Interviewer: This site on HmrR, an HTH-type transcriptional regulator, mixes charged arginines with tyrosines and hydrophobic side chains. How does a minibinder accommodate them all?

The target is: MRIGTLSKRTGVSVRMLRYYEGEGLLTPERTGAGYRDYTPLDEDIVRRIRTLGAAGMTLPVIREFLPCALAGRGAFEPCDELRQTLRRHIAQVDERITELAKSRSLLESILATM

The 73-residue starting binder is: SLRKLHFDYAQQFFPDEFLRFAKAQAAEQVEDNEEAAAEASGKSPSEVVNAMSDEESQEFFREFFQANGVPLV

Co-folded model of the target and the binder:
Amino acid sequence: MRIGTLSKRTGVSVRMLRYYEGEGLLTPERTGAGYRDYTPLDEDIVRRIRTLGAAGMTLPVIREFLPCALAGRGAFEPCDELRQTLRRHIAQVDERITELAKSRSLLESILATM
Amino acid sequence: SLRKLHFDYAQQFFPDEFLRFAKAQAAEQVEDNEEAAAEASGKSPSEVVNAMSDEESQEFFREFFQANGVPLV
């Protein structure tokens, strides 16, 4: 499929898809005319990158664990490095939750004084 | 301006990533011709960003910072 079709199917901008290729996350074959030809595997990779990104992982982190993430036929391979990275990322998410809770409490306090 | 703040932050803290993302933006404008993709425009990150509207710039940096772990508020 062409890049525009992949963009529509995944909800990921053409700019981001080209960036994924530049970061080594996608390696599409070229047609005889020189256009990128994306496969269903490429679509799956993009969806996984989007899922991990939505959980707060950066592209450098995703790139380092993408081989591990693809090895399990749609499941994550259980390796100690991936497990440690996920635990660290969960801790980072917990920190964000704590900061948002503090912000919410401050706003409630301000509202109560009105 | 917000564009300048975003540009300076991206350039200072993510220079290599920012260069590659700006190249991805430039290639989007000529997406059908890949022979010159890496050198598609020859445009610097400054030239790429300055060609955008303010709305385009905000979305551009939103995507870039999200991808590189800068919190969106």

Designer: The structures and outcomes here are all computed, with nothing measured in a lab. Binder helices 2 and 5 lie against the target around its R15, M16, R18 and Y19, while a binder loop and helix 3 reach target R30, Y35 and R36. Substitutions are always in the binder, and each trial is compared with the parent, the best design so far.

Interviewer: Would R20Y with A27G be preferred over the starting design?

Designer: No, the start is predicted to bind better. In its helix 2, R20 forms a salt bridge with target E23, and A27 rests against target R18. The variant has no reliable pose. Lost charge pairing or a helix loosened by glycine could be responsible.

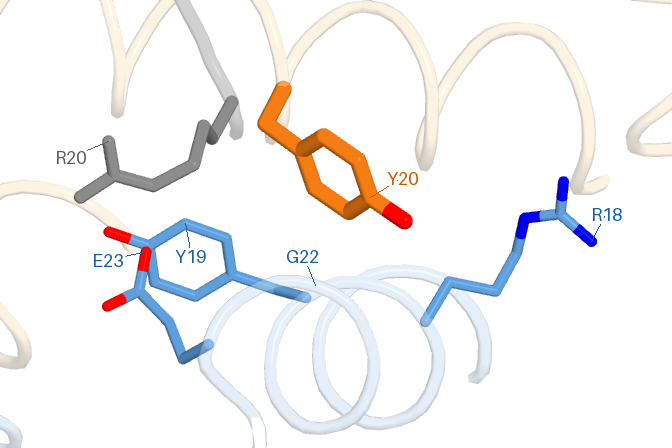
R20Y near target R18, Y19, G22 and E23, with the old side chain gray, the new one orange and target residues blue. Throughout, dashed lines are the polar contacts of just the one model drawn; the description keeps to bonds found in a majority of the models.

Interviewer: With R20L and N68Y, does the binder still hold on as well?

Designer: Yes, and even better in the prediction, so this becomes the parent. L20 trades the salt bridge for packing against target Y19, G22 and E23. In helix 5, N68 only grazes the target, whereas Y68 hydrogen-bonds to target Y19 and lies against it and P60. This pair alone cannot show which substitution helps.

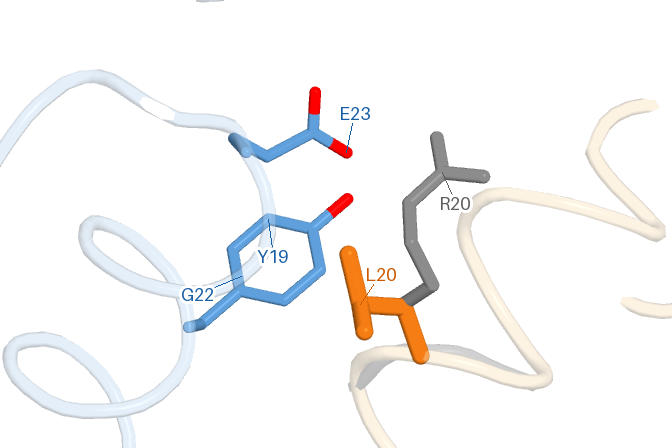
R20L beside target Y19, G22 and E23.

Interviewer: Does the variant with F60V and A67T hold on more tightly?

Designer: Seemingly not; its predicted grip loosens greatly. In the parent's helix 5, F60 leans on target R15, and A67 makes a backbone-to-backbone hydrogen bond with target L59. The variant cannot be placed with confidence. Both replacements are beta-branched, which may strain the helix.

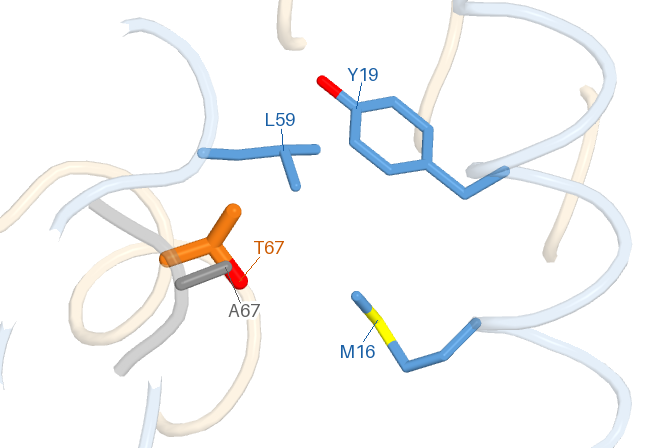
A67T beside target M16, Y19 and L59.

Interviewer: Do N33W, E63M and Y68G make a stronger binder?

Designer: No, a far weaker one by prediction, with no dependable pose. The parent's loop residue N33 touches target G34 and Y35, E63 bonds to target S13 and R15, and Y68 covers target Y19 and P60. With so much disturbed, the blame cannot be divided.

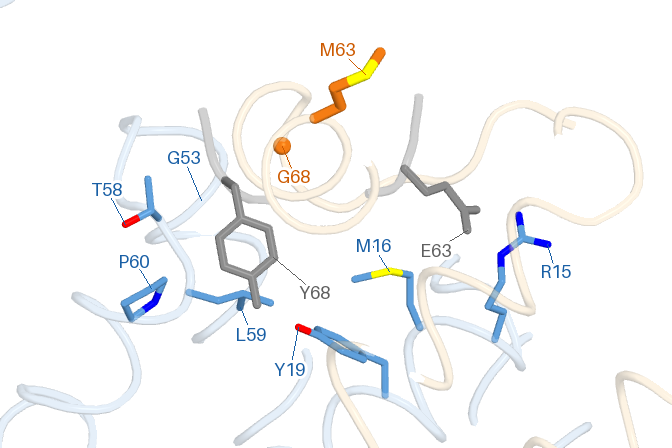
Y68G and E63M laid onto the parent's pose, with target R15, M16, Y19, G53, T58, L59 and P60.

Interviewer: If the parent acquires E17Y, A24D and E63V, which way would binding move?

Designer: Sharply downward, the prediction says, and the pose becomes uncertain. E17 hardly reaches the target, but A24 nestles against target R18 and Y19, where aspartate might fit poorly. Valine at 63 also cannot keep the salt bridge to target R15. Any of them could contribute.

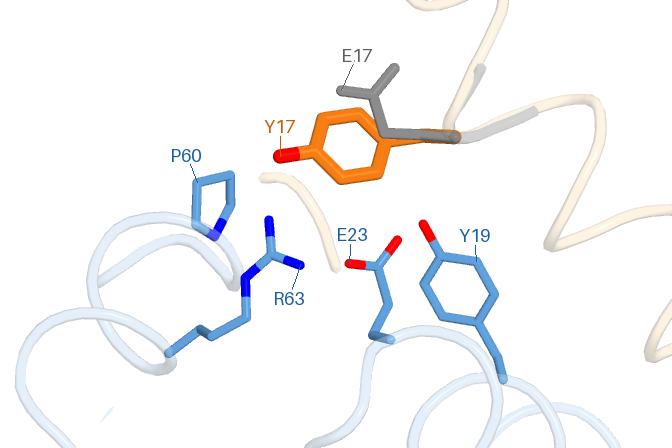
E17Y laid onto the parent's pose, with target Y19, E23, P60 and R63.

Interviewer: F21I would impair recognition of the target. True?

Designer: True, predicted recognition suffers. F21 in helix 2 spans target R15, M16 and Y19, while isoleucine misses M16. Farther away, binder D32 loses its hold on target R36. The broad ring probably fills this surface better than a shorter, branched chain.

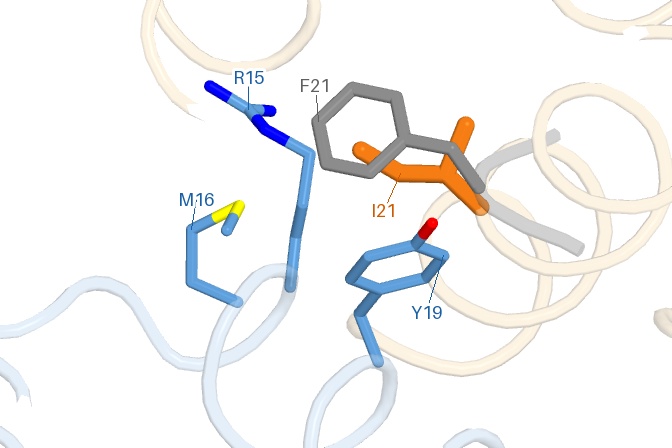
F21I against target R15, M16 and Y19.

Interviewer: Would A67F be preferred over the parent?

Designer: No, the parent is expected to bind far better. Its A67 sits close enough to bond with the backbone of target L59, and the variant has no convincing pose. A rigid ring may prevent that close approach.

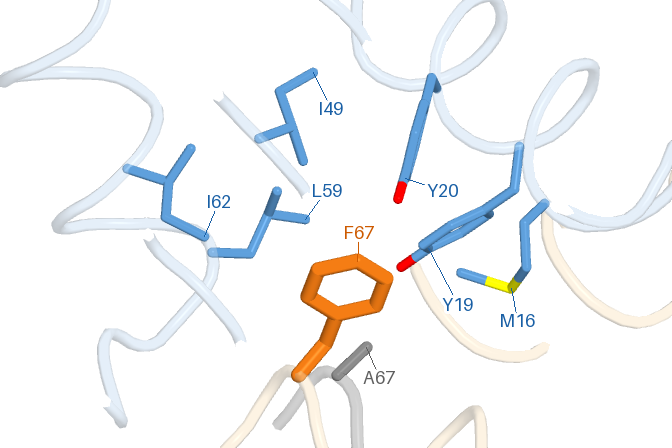
A67F among target M16, Y19, Y20, I49, L59 and I62.

Interviewer: Does E17Y alone hold on as well as the parent?

Designer: No, it holds on much less well in the prediction. E17 in helix 2 only brushes target Y19 and E23, yet the variant's placement is unreliable. The contacts don't explain so large a loss.

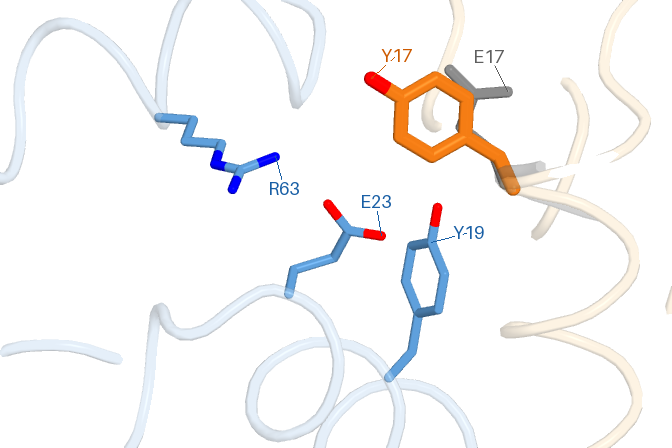
E17Y near target Y19, E23 and R63.

Interviewer: Does L20R hold on more tightly?

Designer: Seemingly yes, as modelled, and it is carried forward. Arginine gives up leucine's packing and restores the salt bridge with target E23, which appears to be worth more. The new parent differs from the start only by N68Y, so that tyrosine earns the credit for the earlier gain.

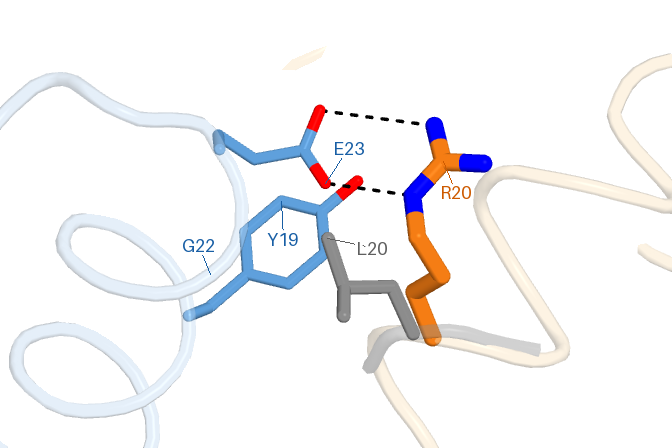
L20R beside target Y19, G22 and E23.

Interviewer: Is A67W a stronger binder than this parent?

Designer: No, it is predicted to be far weaker. Alanine touches target L59 and bonds to its backbone, while tryptophan yields no trustworthy pose. As with phenylalanine, crowding is the likely cause.

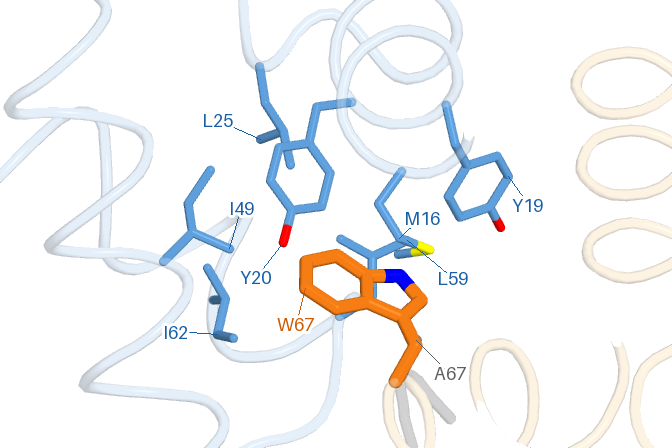
A67W among target M16, Y19, Y20, L25, I49, L59 and I62.

Interviewer: Suppose the parent acquires E63Q. Where does binding go?

Designer: Steeply downward, by prediction. E63 hydrogen-bonds to target S13, pairs with target R15 and rests on target M16. Glutamine is nearly the same size but neutral, and it leaves the pose in doubt. That suggests the negative charge itself matters.

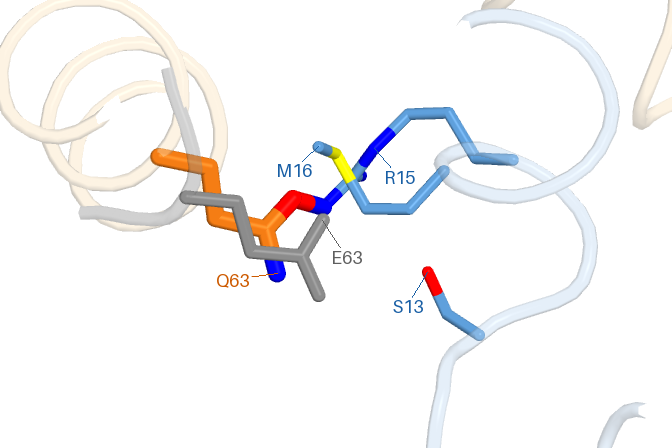
E63Q beside target S13, R15 and M16.

Interviewer: E28A would impair recognition. True?

Designer: Not true; predicted recognition improves, and this becomes the parent. E28 in helix 2 only skims target R18, whereas alanine settles against target V14 and R15. Elsewhere, binder E34 gains a salt bridge with target R30, though N33 and A67 lose some packing. A small, helix-favoring residue seems to suit this spot better than a poorly paired acid.

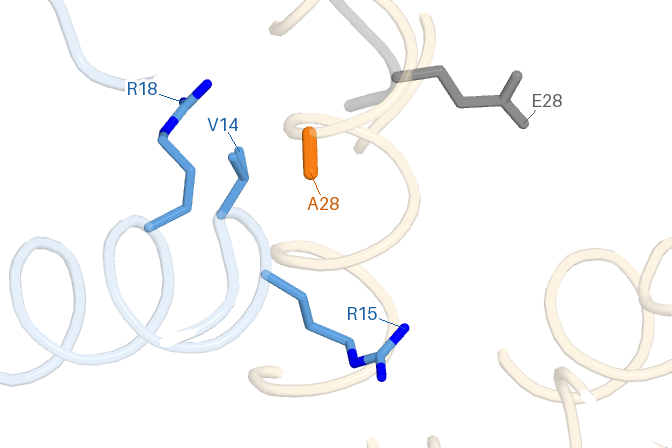
E28A beside target V14, R15 and R18.

Interviewer: Would A27L be preferred for engaging the target?

Designer: No; neither is predicted to bind better, so A27 stays. Both residues hydrogen-bond to target R18 through their backbone. Leucine adds packing there, but salt bridges from binder D32 to target R2 and binder E34 to target R36 disappear, perhaps cancelling the benefit.

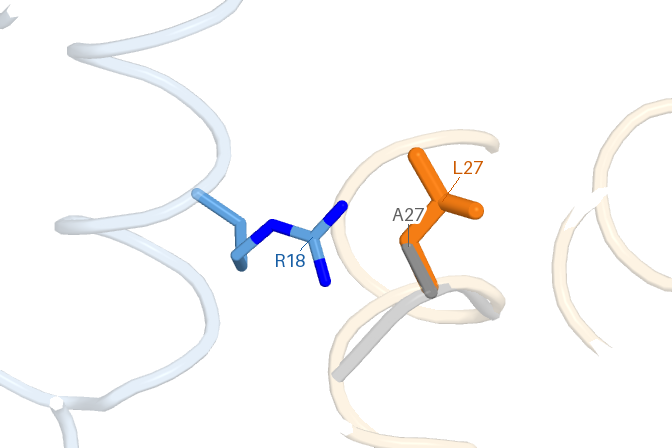
A27L next to target R18.

Interviewer: Does A67L still hold on as well as the parent?

Designer: Yes, about as well in the prediction, and alanine is retained. Leucine keeps the backbone bond and adds contact with target M16, Y19 and L59. This position apparently has room for an adaptable aliphatic chain, unlike the aromatic rings, although filling it brings no clear gain.

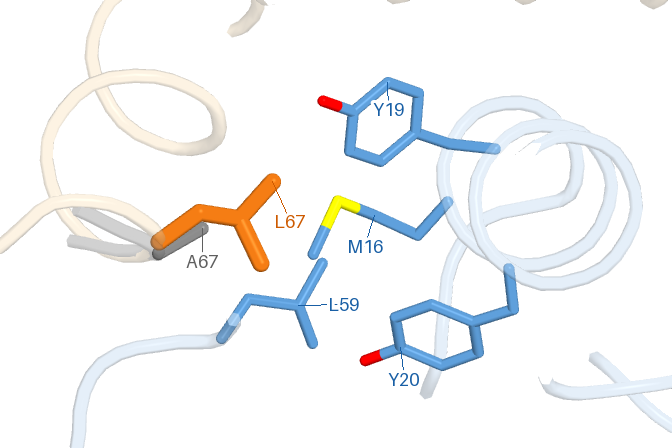
A67L among target M16, Y19, Y20 and L59.

Interviewer: Does Q25K hold on more tightly?

Designer: Seemingly not; its computed grip loosens drastically. Q25 in helix 2 lies against target R15 and hydrogen-bonds to it. The lysine variant has no settled pose, plausibly because its positive charge repels that arginine.

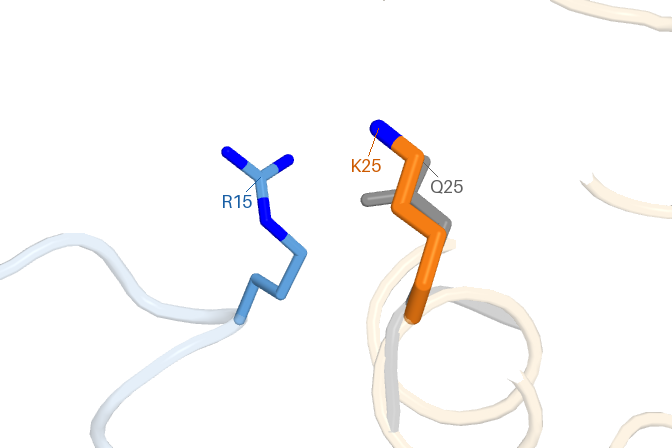
Q25K next to target R15.

Interviewer: Is E17R a stronger binder?

Designer: No, it is predicted to be about equivalent, so E17 stays. Both residues graze target Y19, and arginine also brushes target P60. Charge seems unimportant at this edge, which leaves the tyrosine result unexplained.

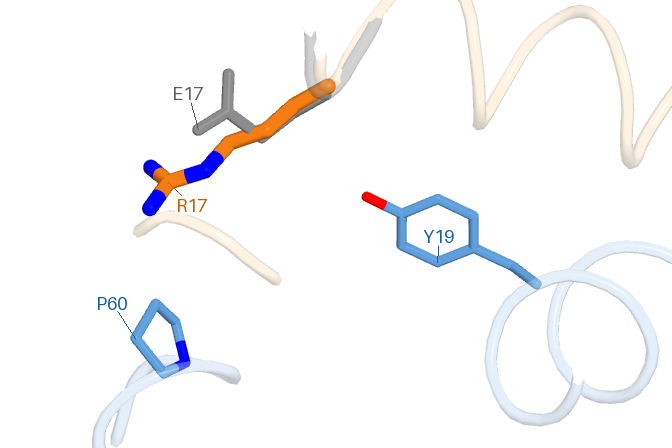
E17R near target Y19 and P60.

Interviewer: If the parent takes on F21Y, Q25E and A67N, which way would binding move?

Designer: Far downward, in the prediction. Y21 keeps the ring's contacts and adds a hydrogen bond to target R15, E25 forms a salt bridge with that arginine, and N67 keeps its backbone bond while touching target M16. Binder Y68 does stop packing against target Y19, but the contacts hardly explain the size of the drop. Burying extra polar groups may cost more than their bonds repay.

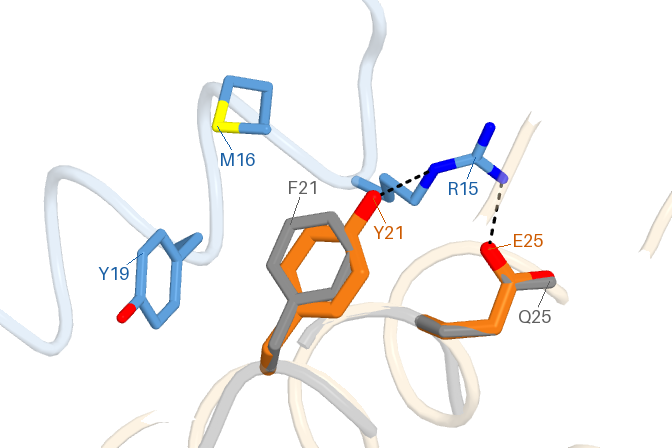
F21Y and Q25E against target R15, M16 and Y19.

Interviewer: Y68H would impair recognition. True?

Designer: Not true; predicted recognition stays about steady, and the parent keeps Y68. Histidine preserves the hydrogen bond to target Y19 without tyrosine's packing against that residue and target P60. The bond may therefore be the more valuable part.

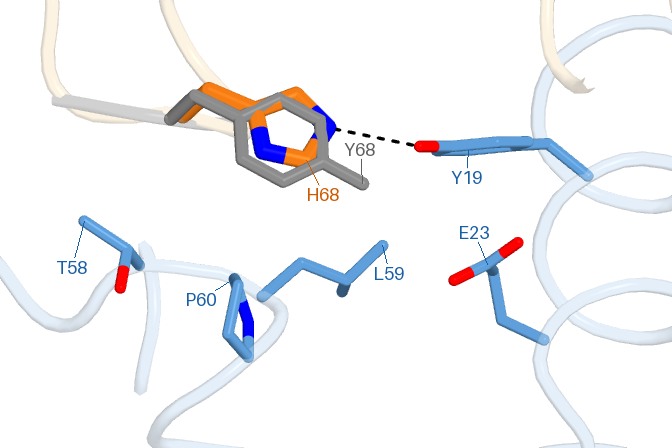
Y68H near target Y19, E23, T58, L59 and P60.

Interviewer: Would F13N, Q25D and A37E together be preferred over the parent?

Designer: Yes, this variant is predicted to bind better, and all three are kept. D25 replaces glutamine's hydrogen bond to target R15 with a salt bridge. In helix 3, A37 has no steady contact, whereas E37 pairs with target R18, R30 and R36. Binder D32 switches from target R2 to target R30 and the backbone of R36, while binder E34 loses its bridge to R36. Position 13, in helix 1, has no lasting contact either way. Charge pairing is a plausible explanation, but no substitution is isolated.

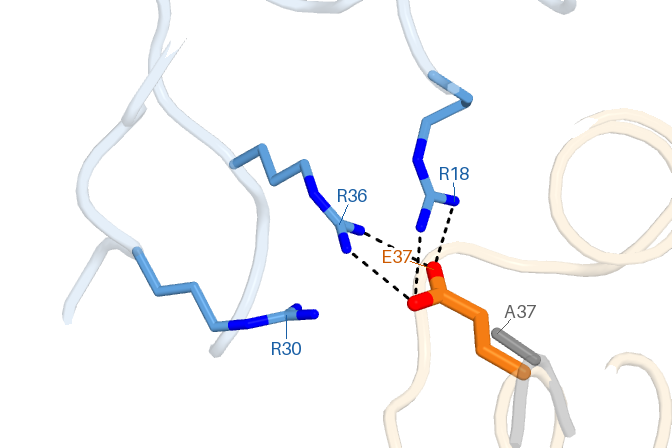
A37E facing target R18, R30 and R36.

Interviewer: Which design is best overall?

Designer: That one, which carries F13N, Q25D, E28A, A37E and N68Y. It has a confidently modelled interface and is predicted to bind far better than the start.

Its sequence is: SLRKLHFDYAQQNFPDEFLRFAKADAAAQVEDNEEAEAEASGKSPSEVVNAMSDEESQEFFREFFQAYGVPLV

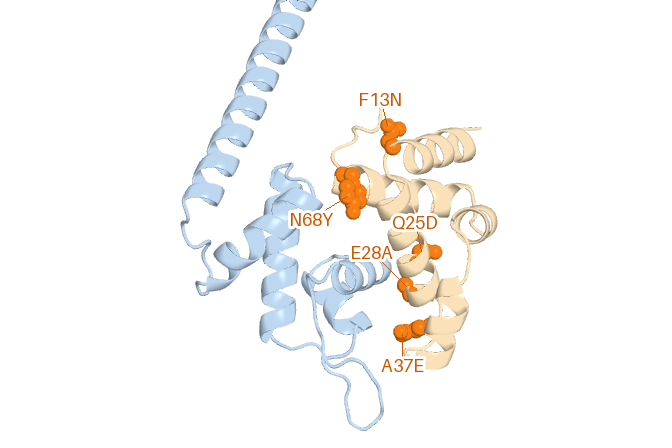
The whole final complex, with the target pale blue, the binder pale orange and side chains that differ from the start as orange spheres.

Interviewer: So what does this target want from a binder?

Designer: The predictions favor a snug center bordered by matched charges. Binder F21 spreads its ring over target R15, M16 and Y19, with A24 and F60 packing nearby and a small alanine preferred at 28. Position 68 favors a ring that can hydrogen-bond to target Y19, either tyrosine or histidine. Position 67 meets the backbone of target L59 and accepts alanine or leucine.

Among the charges, the clearest cases are E63 facing target R15 and R20 facing target E23. Binder D25, D32, E34 and E37 also pair with target arginines, though their separate contributions are unknown. The predictions argue against neutralizing E63, putting lysine at 25, trading F21 for isoleucine, introducing tyrosine at 17 or placing a bulky aromatic at 67.